# Replacing interface residues in a minibinder against a Panagrolaimus BACK domain-containing protein

A tyrosine stood amid the largely helical binding site of the target, a BACK domain-containing protein from Panagrolaimus, surrounded by nonpolar side chains and scattered charges. The sequence shown may be just one domain of that protein.

Target: MTYSSKEIISNANIENAIARFKFAHFYRFEPLKKWFFEYIIQNFVEISNSAAFKSLDADLYKPILEELLKQKKII

Starting 79-residue minibinder: SEEEEEELLLIFLILVRAYKSLKKRARRYKKSGASKEEIRFVEKSLRDFIRLGKKIAKKLAKINPEAARKVIRILKRIQ

Backbone model:
Amino acid sequence: MTYSSKEIISNANIENAIARFKFAHFYRFEPLKKWFFEYIIQNFVEISNSAAFKSLDADLYKPILEELLKQKKII
Amino acid sequence: SEEEEEELLLIFLILVRAYKSLKKRARRYKKSGASKEEIRFVEKSLRDFIRLGKKIAKKLAKINPEAARKVIRILKRIQ
């Protein structure tokens, strides 16, 4: 994990998490993408109410929904 | 539990939103001349969302059968 990645993670919050997840996804920064994916899962109730989350592409919704259902042992 | 029911319904609401958004994208792909393989992939993803919704309904049936029936009704309606 790079020096810049540590700073991006250290100031992560509900309001910037989706944008940073999308950035990491688009540029294929896999460790950063994984970190924000887990952040979104851990904070799902609050993040799911955000405008950024509601505008997320369906391609990115699917793995989030699958992980949530896996954690609830539905799949 | 009532908390589990509320979380499952939240997940389902988001699934429905994602399904509708992806269905709108599928229509755009057909208009833009996207390849048959691209269209097939998107339509397979739509079926996967329905499969996930049915699994939510199965879990809800053990907690609140009326909520499960509503979930199934919505899944049929959005297809």

All structures and outcomes came from comparing computed models, with nothing measured.

Initially, the binder's first helix ran from target Lys72, past Leu65 and Tyr61, to Asp57 and Asp59. Its second helix covered target Lys62, Glu66, Leu69, Ile74 and Ile75. Each round made replacements in the best binder so far, called the template, and was judged against it.

## Round 1: arginine 17 to methionine, lysine 55 to arginine

These replacements probably impaired binding, according to the prediction. Met17 touched target Lys54, as arginine had. Arg55 kept target Ile75 and added packing and a backbone hydrogen bond with Ile74, which lost contact with binder Leu8. Neither replacement could be blamed individually.

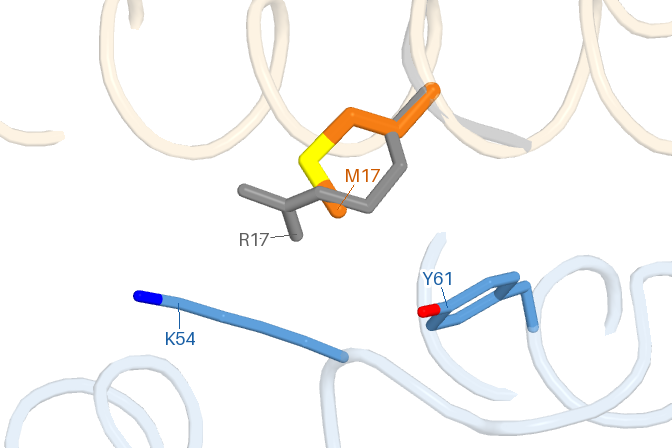
Arginine 17 to methionine near target Lys54 and Tyr61, with the old side chain gray, the new one orange and target residues blue. Dashes in these pictures mark polar contacts in a single prediction; a bond that most other predictions lack is treated as absent in the text.

## Round 2: isoleucine 11 to methionine, leucine 52 to methionine

As modelled, the double methionine variant may well have bound more tightly than the template. Met11 retained target Leu68, Leu69 and Lys72 while also reaching Phe44 and Leu65. Met52 kept target Glu66 and Leu69 and exchanged Ile75 for Leu65. Flexible, unbranched chains may have fitted this nonpolar surface better. Both were carried forward.

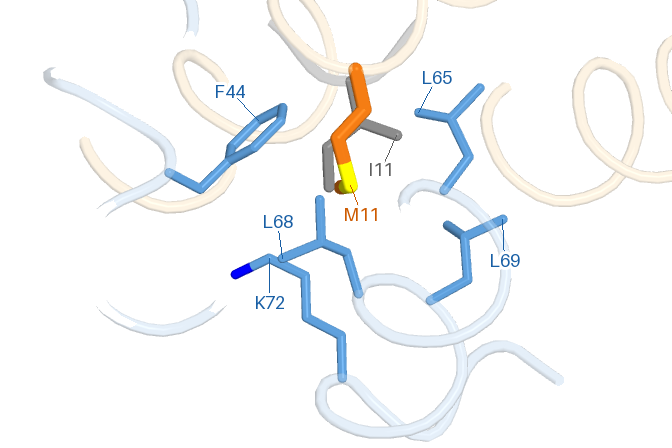
Isoleucine 11 to methionine among target Phe44, Leu65, Leu68, Leu69 and Lys72.

## Round 3: glutamate 6 to tyrosine

When Tyr6 was introduced, the predicted complex was tighter. Glutamate had made no stable contact, whereas tyrosine grazed target Val45 and Asn49. The ring may have sheltered the interface edge, although such light contact explained little. Tyr6 joined the template.

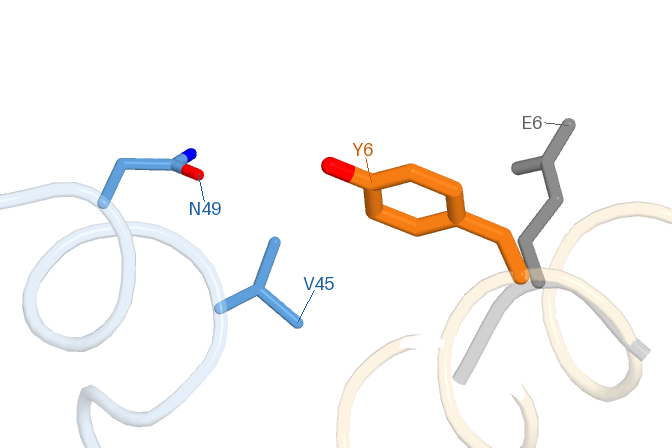
Glutamate 6 to tyrosine beside target Val45 and Asn49.

## Round 4: arginine 17 to glutamine, methionine 52 to tyrosine

The binder received Gln17 and Tyr52. What followed was a large predicted impairment, and both were dropped. Gln17 only brushed target Lys54 and Tyr61, against which arginine had rested. Tyr52 hydrogen-bonded to target Glu66 and reached Ile75, but binder Glu7 and Met11 lost some packing. The bulky ring may have shifted the helices.

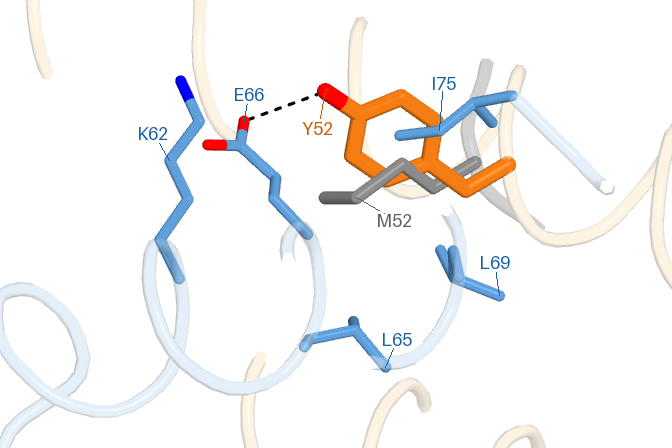
Methionine 52 to tyrosine near target Glu66, Leu69 and Ile75.

## Round 5: arginine 25 to isoleucine

With Ile25 in place, the binder plausibly bound far worse, judging by the model. Arg25 had formed salt bridges with target Asp57 and Asp59, while the short, uncharged isoleucine found no lasting partner. Binder Arg17 and Ala18 also lost contacts, suggesting that the charge pairing had anchored this end of the helix. Arg25 stayed.

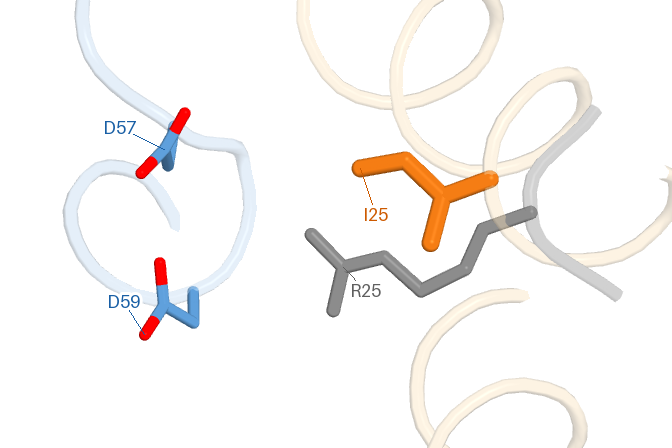
Arginine 25 to isoleucine opposite target Asp57 and Asp59.

## Round 6: glutamate 7 to tyrosine, lysine 59 to valine

This pair probably weakened binding in the model and was discarded. Tyr7 reached target Phe44 and Leu68 but gave up the salt bridge to Lys72. It may also have crowded binder Met11, which lost target Phe44 and Lys72. Val59, like lysine, touched target Ile74.

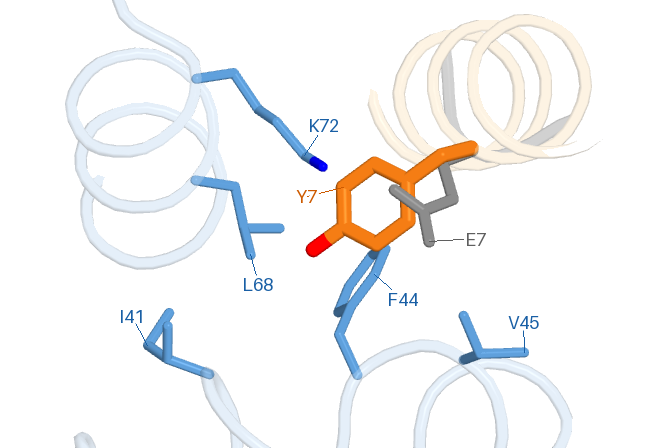
Glutamate 7 to tyrosine near target Phe44, Val45, Leu68 and Lys72.

## Round 7: phenylalanine 49 to tyrosine, methionine 52 to isoleucine

This variant was predicted to bind about as tightly as the template, which was retained. Tyr49 hydrogen-bonded to the target backbone at Ala58 and Lys62 and traded Leu65 for Tyr61. Ile52 left target Leu69 for Lys62. New polar contacts, including a salt bridge from binder Arg51 to target Glu66, may have merely offset lost packing.

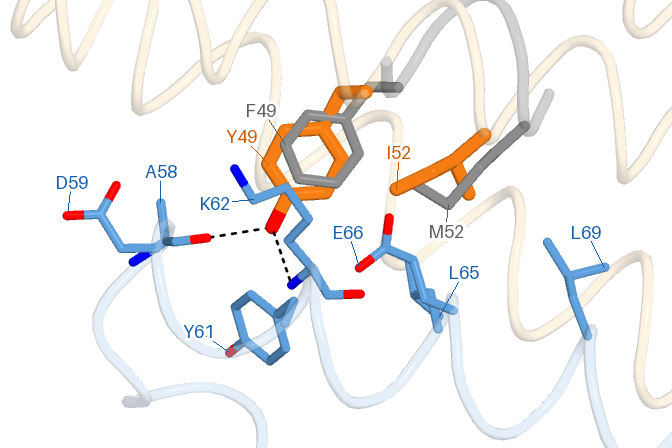
Phenylalanine 49 to tyrosine and methionine 52 to isoleucine near target Ala58, Lys62, Leu65 and Glu66.

## Round 8: leucine 13 to proline

When Pro13 entered the first helix, computed binding was essentially no different. Neither side chain consistently touched the target, though binder Met11 lost target Lys72. Proline usually disturbs helices, so this apparent tolerance deserved caution. The template kept Leu13.

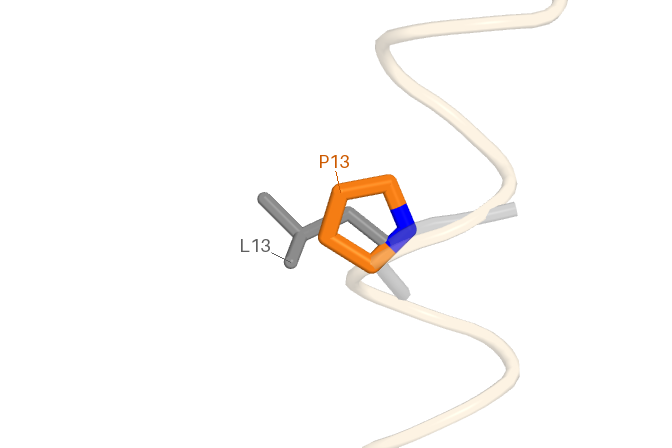
Leucine 13 to proline, with no target residue close enough to draw.

## Round 9: glutamate 7 to tryptophan, methionine 11 to tyrosine

The binder took on Trp7 and Tyr11. A steep fall in predicted binding followed, and neither was kept. Trp7 still touched target Lys72 but lost the salt bridge and Val45, while Tyr11 missed target Leu65. Rigid rings perhaps fitted poorly where a charge and a flexible chain had sat.

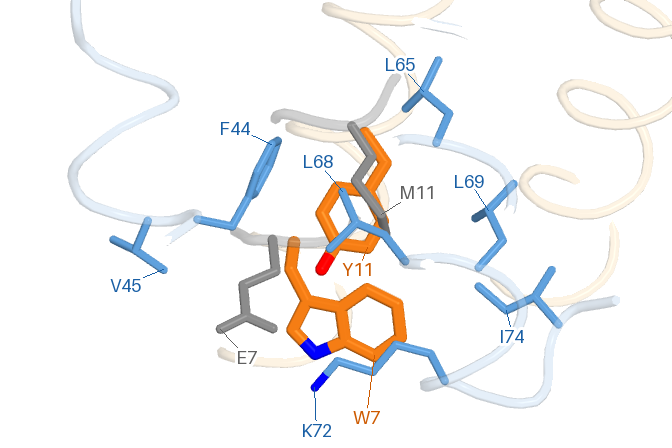
Glutamate 7 to tryptophan and methionine 11 to tyrosine near target Phe44, Val45, Leu65 and Lys72.

## Round 10: leucine 8 to tyrosine, methionine 52 to tyrosine

With both tyrosines in place, the binder was expected to bind worse, so the template stood. Tyr8 settled against target Ile74, which leucine had only skimmed. Tyr52 again hydrogen-bonded to target Glu66, and binder Glu7 again lost packing against target Val45 and Lys72. This echo of round 4 suggested that Tyr52 disturbed the first helix's fit.

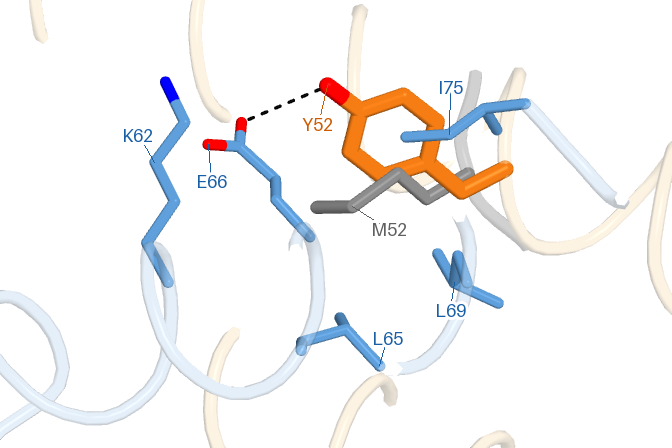
Methionine 52 to tyrosine beside target Lys62, Glu66, Leu69 and Ile75.

## Round 11: arginine 17 to aspartate, alanine 18 to isoleucine

These replacements probably impaired binding severely, by the prediction, and were rejected. Arg17 had touched target Lys54 and Tyr61, and Ala18 had nestled against target Ala58 and Tyr61. The variant could not be placed reliably, so harm from charge reversal or crowding remained conjecture.

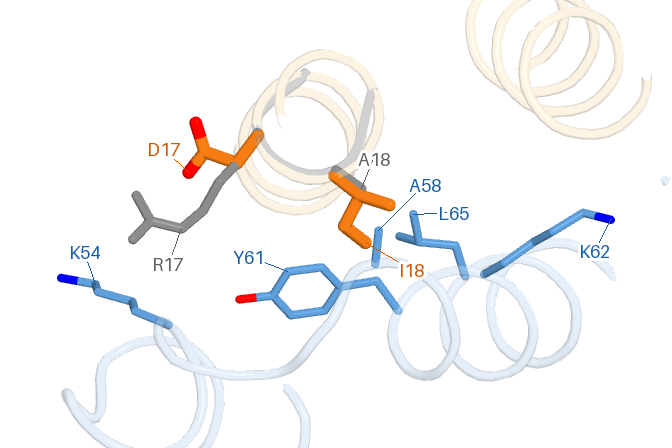
Arginine 17 to aspartate and alanine 18 to isoleucine, laid onto the template's pose near target Lys54, Ala58 and Tyr61.

## Round 12: glutamate 7 to aspartate, phenylalanine 49 to histidine

As computed, this variant may well have bound far less tightly than the template, and it was set aside. Its position on the target was uncertain. Aspartate may have been too short to preserve the salt bridge with target Lys72, or histidine too polar to replace phenylalanine against target Lys62 and Leu65.

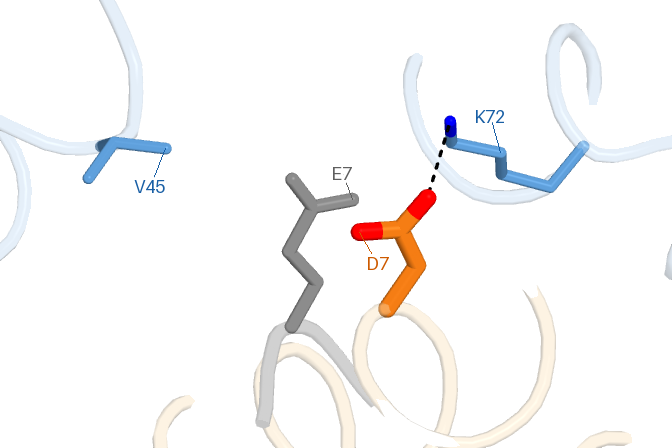
Glutamate 7 to aspartate with target Val45 and Lys72.

## Round 13: serine 45 to tyrosine, phenylalanine 49 to tryptophan

When Tyr45 and Trp49 were introduced, the modelled complex was about as tight as before. Tyr45 pressed against target Lys62, which serine had grazed, and hydrogen-bonded to Asp59. Trp49 exchanged target Leu65 for Tyr61, which binder Arg17 stopped touching. Gains and losses apparently balanced, and neither replacement was adopted.

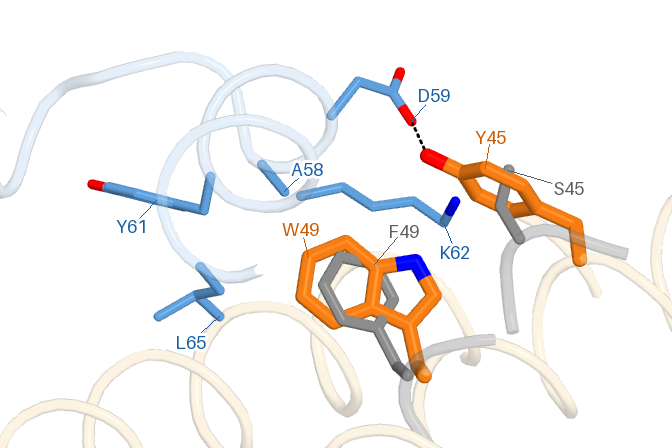
Serine 45 to tyrosine and phenylalanine 49 to tryptophan near target Asp59, Tyr61, Lys62 and Leu65.

## Round 14: isoleucine 14 to threonine, lysine 59 to tyrosine

The binder was given Thr14 and Tyr59. The result was a predicted enhancement, and both entered the template. Thr14 kept target Phe53, Tyr61 and Leu65 but lost Phe44, while Tyr59 took over lysine's contact with target Ile74. Binder Asp48 no longer lay close to target Glu66. Reduced repulsion or better cover for Ile74 may have helped, but the replacements were not tested separately.

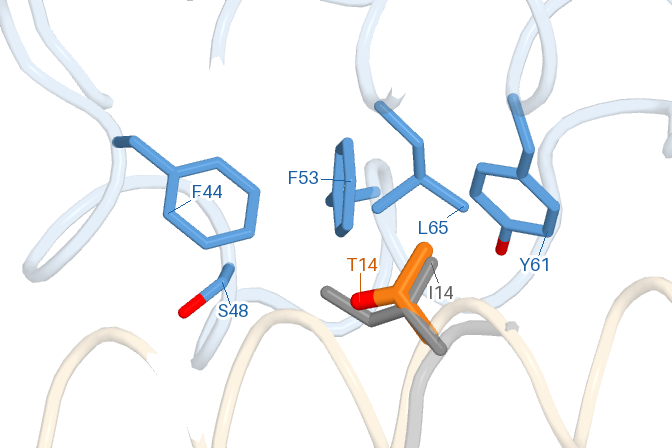
Isoleucine 14 to threonine among target Phe44, Phe53, Tyr61 and Leu65.

## Round 15: leucine 10 to alanine, leucine 15 to glutamate

With Ala10 and Glu15 in place, predicted binding was far worse, and both leucines stayed. Leu10 had covered target Val45, and Leu15 had met target Leu65. No dependable arrangement emerged for the variant, but trimming one nonpolar contact and putting a charge at the other were plausible causes.

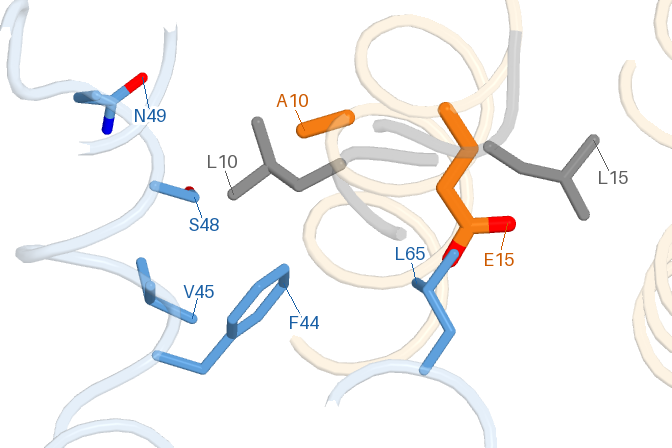
Leucine 10 to alanine and leucine 15 to glutamate, laid onto the template's pose near target Val45 and Leu65.

## Round 16: threonine 14 to serine

Ser14 probably impaired modelled binding. It kept target Phe53 but lost Tyr61 and Leu65, and binder Asp48 again approached the like charge of target Glu66. Serine lacks threonine's methyl group, which had likely supplied the missing packing. Thr14 remained.

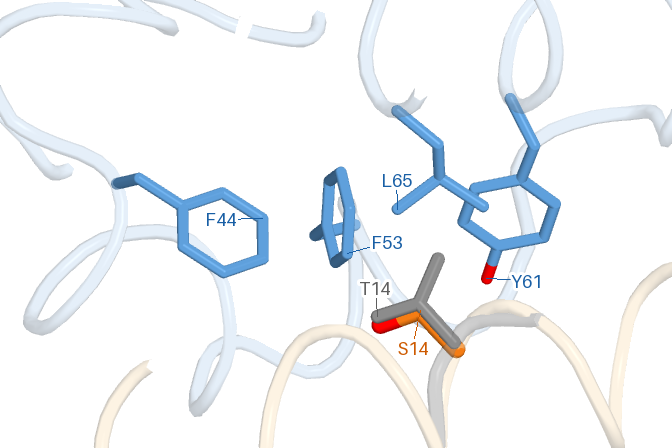
Threonine 14 to serine among target Phe44, Phe53, Tyr61 and Leu65.

## Round 17: phenylalanine 41 to tyrosine

Taken alone, Tyr41 may well have left binding as tight as the template's, by the prediction. Neither ring at this second-helix position made persistent target contact, so the added hydroxyl presumably had little to offer. It was not kept.

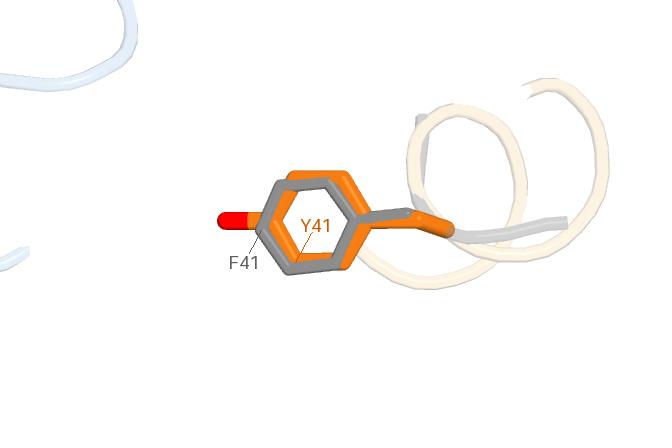
Phenylalanine 41 to tyrosine, with no target residue close enough to draw.

## What the predictions favored for this target

The best design came from round 14 and was predicted to bind far better than the start. It carried Tyr6, Met11, Thr14, Met52 and Tyr59.

Final design: SEEEEYELLLMFLTLVRAYKSLKKRARRYKKSGASKEEIRFVEKSLRDFIRMGKKIAKYLAKINPEAARKVIRILKRIQ

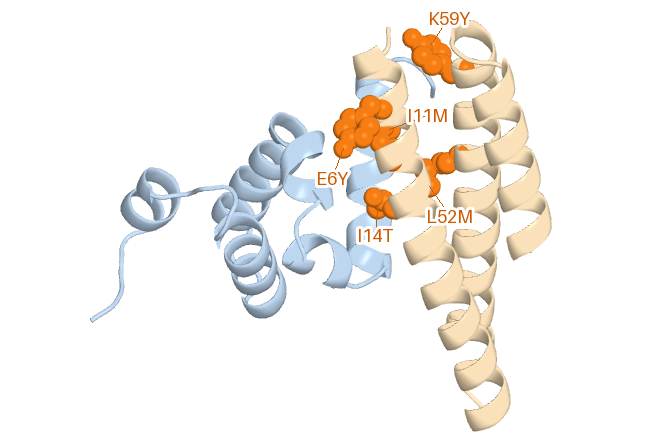
The final complex, with the target pale blue, the binder pale orange and side chains differing from the start as orange spheres.

The predictions favored a largely nonpolar center with complementary charges at either end. Binder Arg25, facing target Asp57 and Asp59, had the clearest support. Binder Glu7 paired with target Lys72, and every variant replacing it fared worse, though each carried another change.

Between these ends, the models preferred flexible methionines at binder positions 11 and 52, tested together, around target Leu69. Position 14 suited threonine, which reached target Tyr61 and Leu65 where serine could not. Binder Leu10, Leu15, the long Arg17 and the small Ala18 added packing, while position 49 accepted phenylalanine or, in paired replacements, larger aromatic rings. At the edges, binder Tyr6 and Tyr59 lay against target Val45 and Ile74, respectively.

The predictions disfavored removing the end salt bridges, as well as variants with tyrosine at binder position 11 or 52 or an acid at 15 or 17, although those substitutions never came alone. Extra hydrogen bonds brought no predicted gain when existing packing was lost alongside them.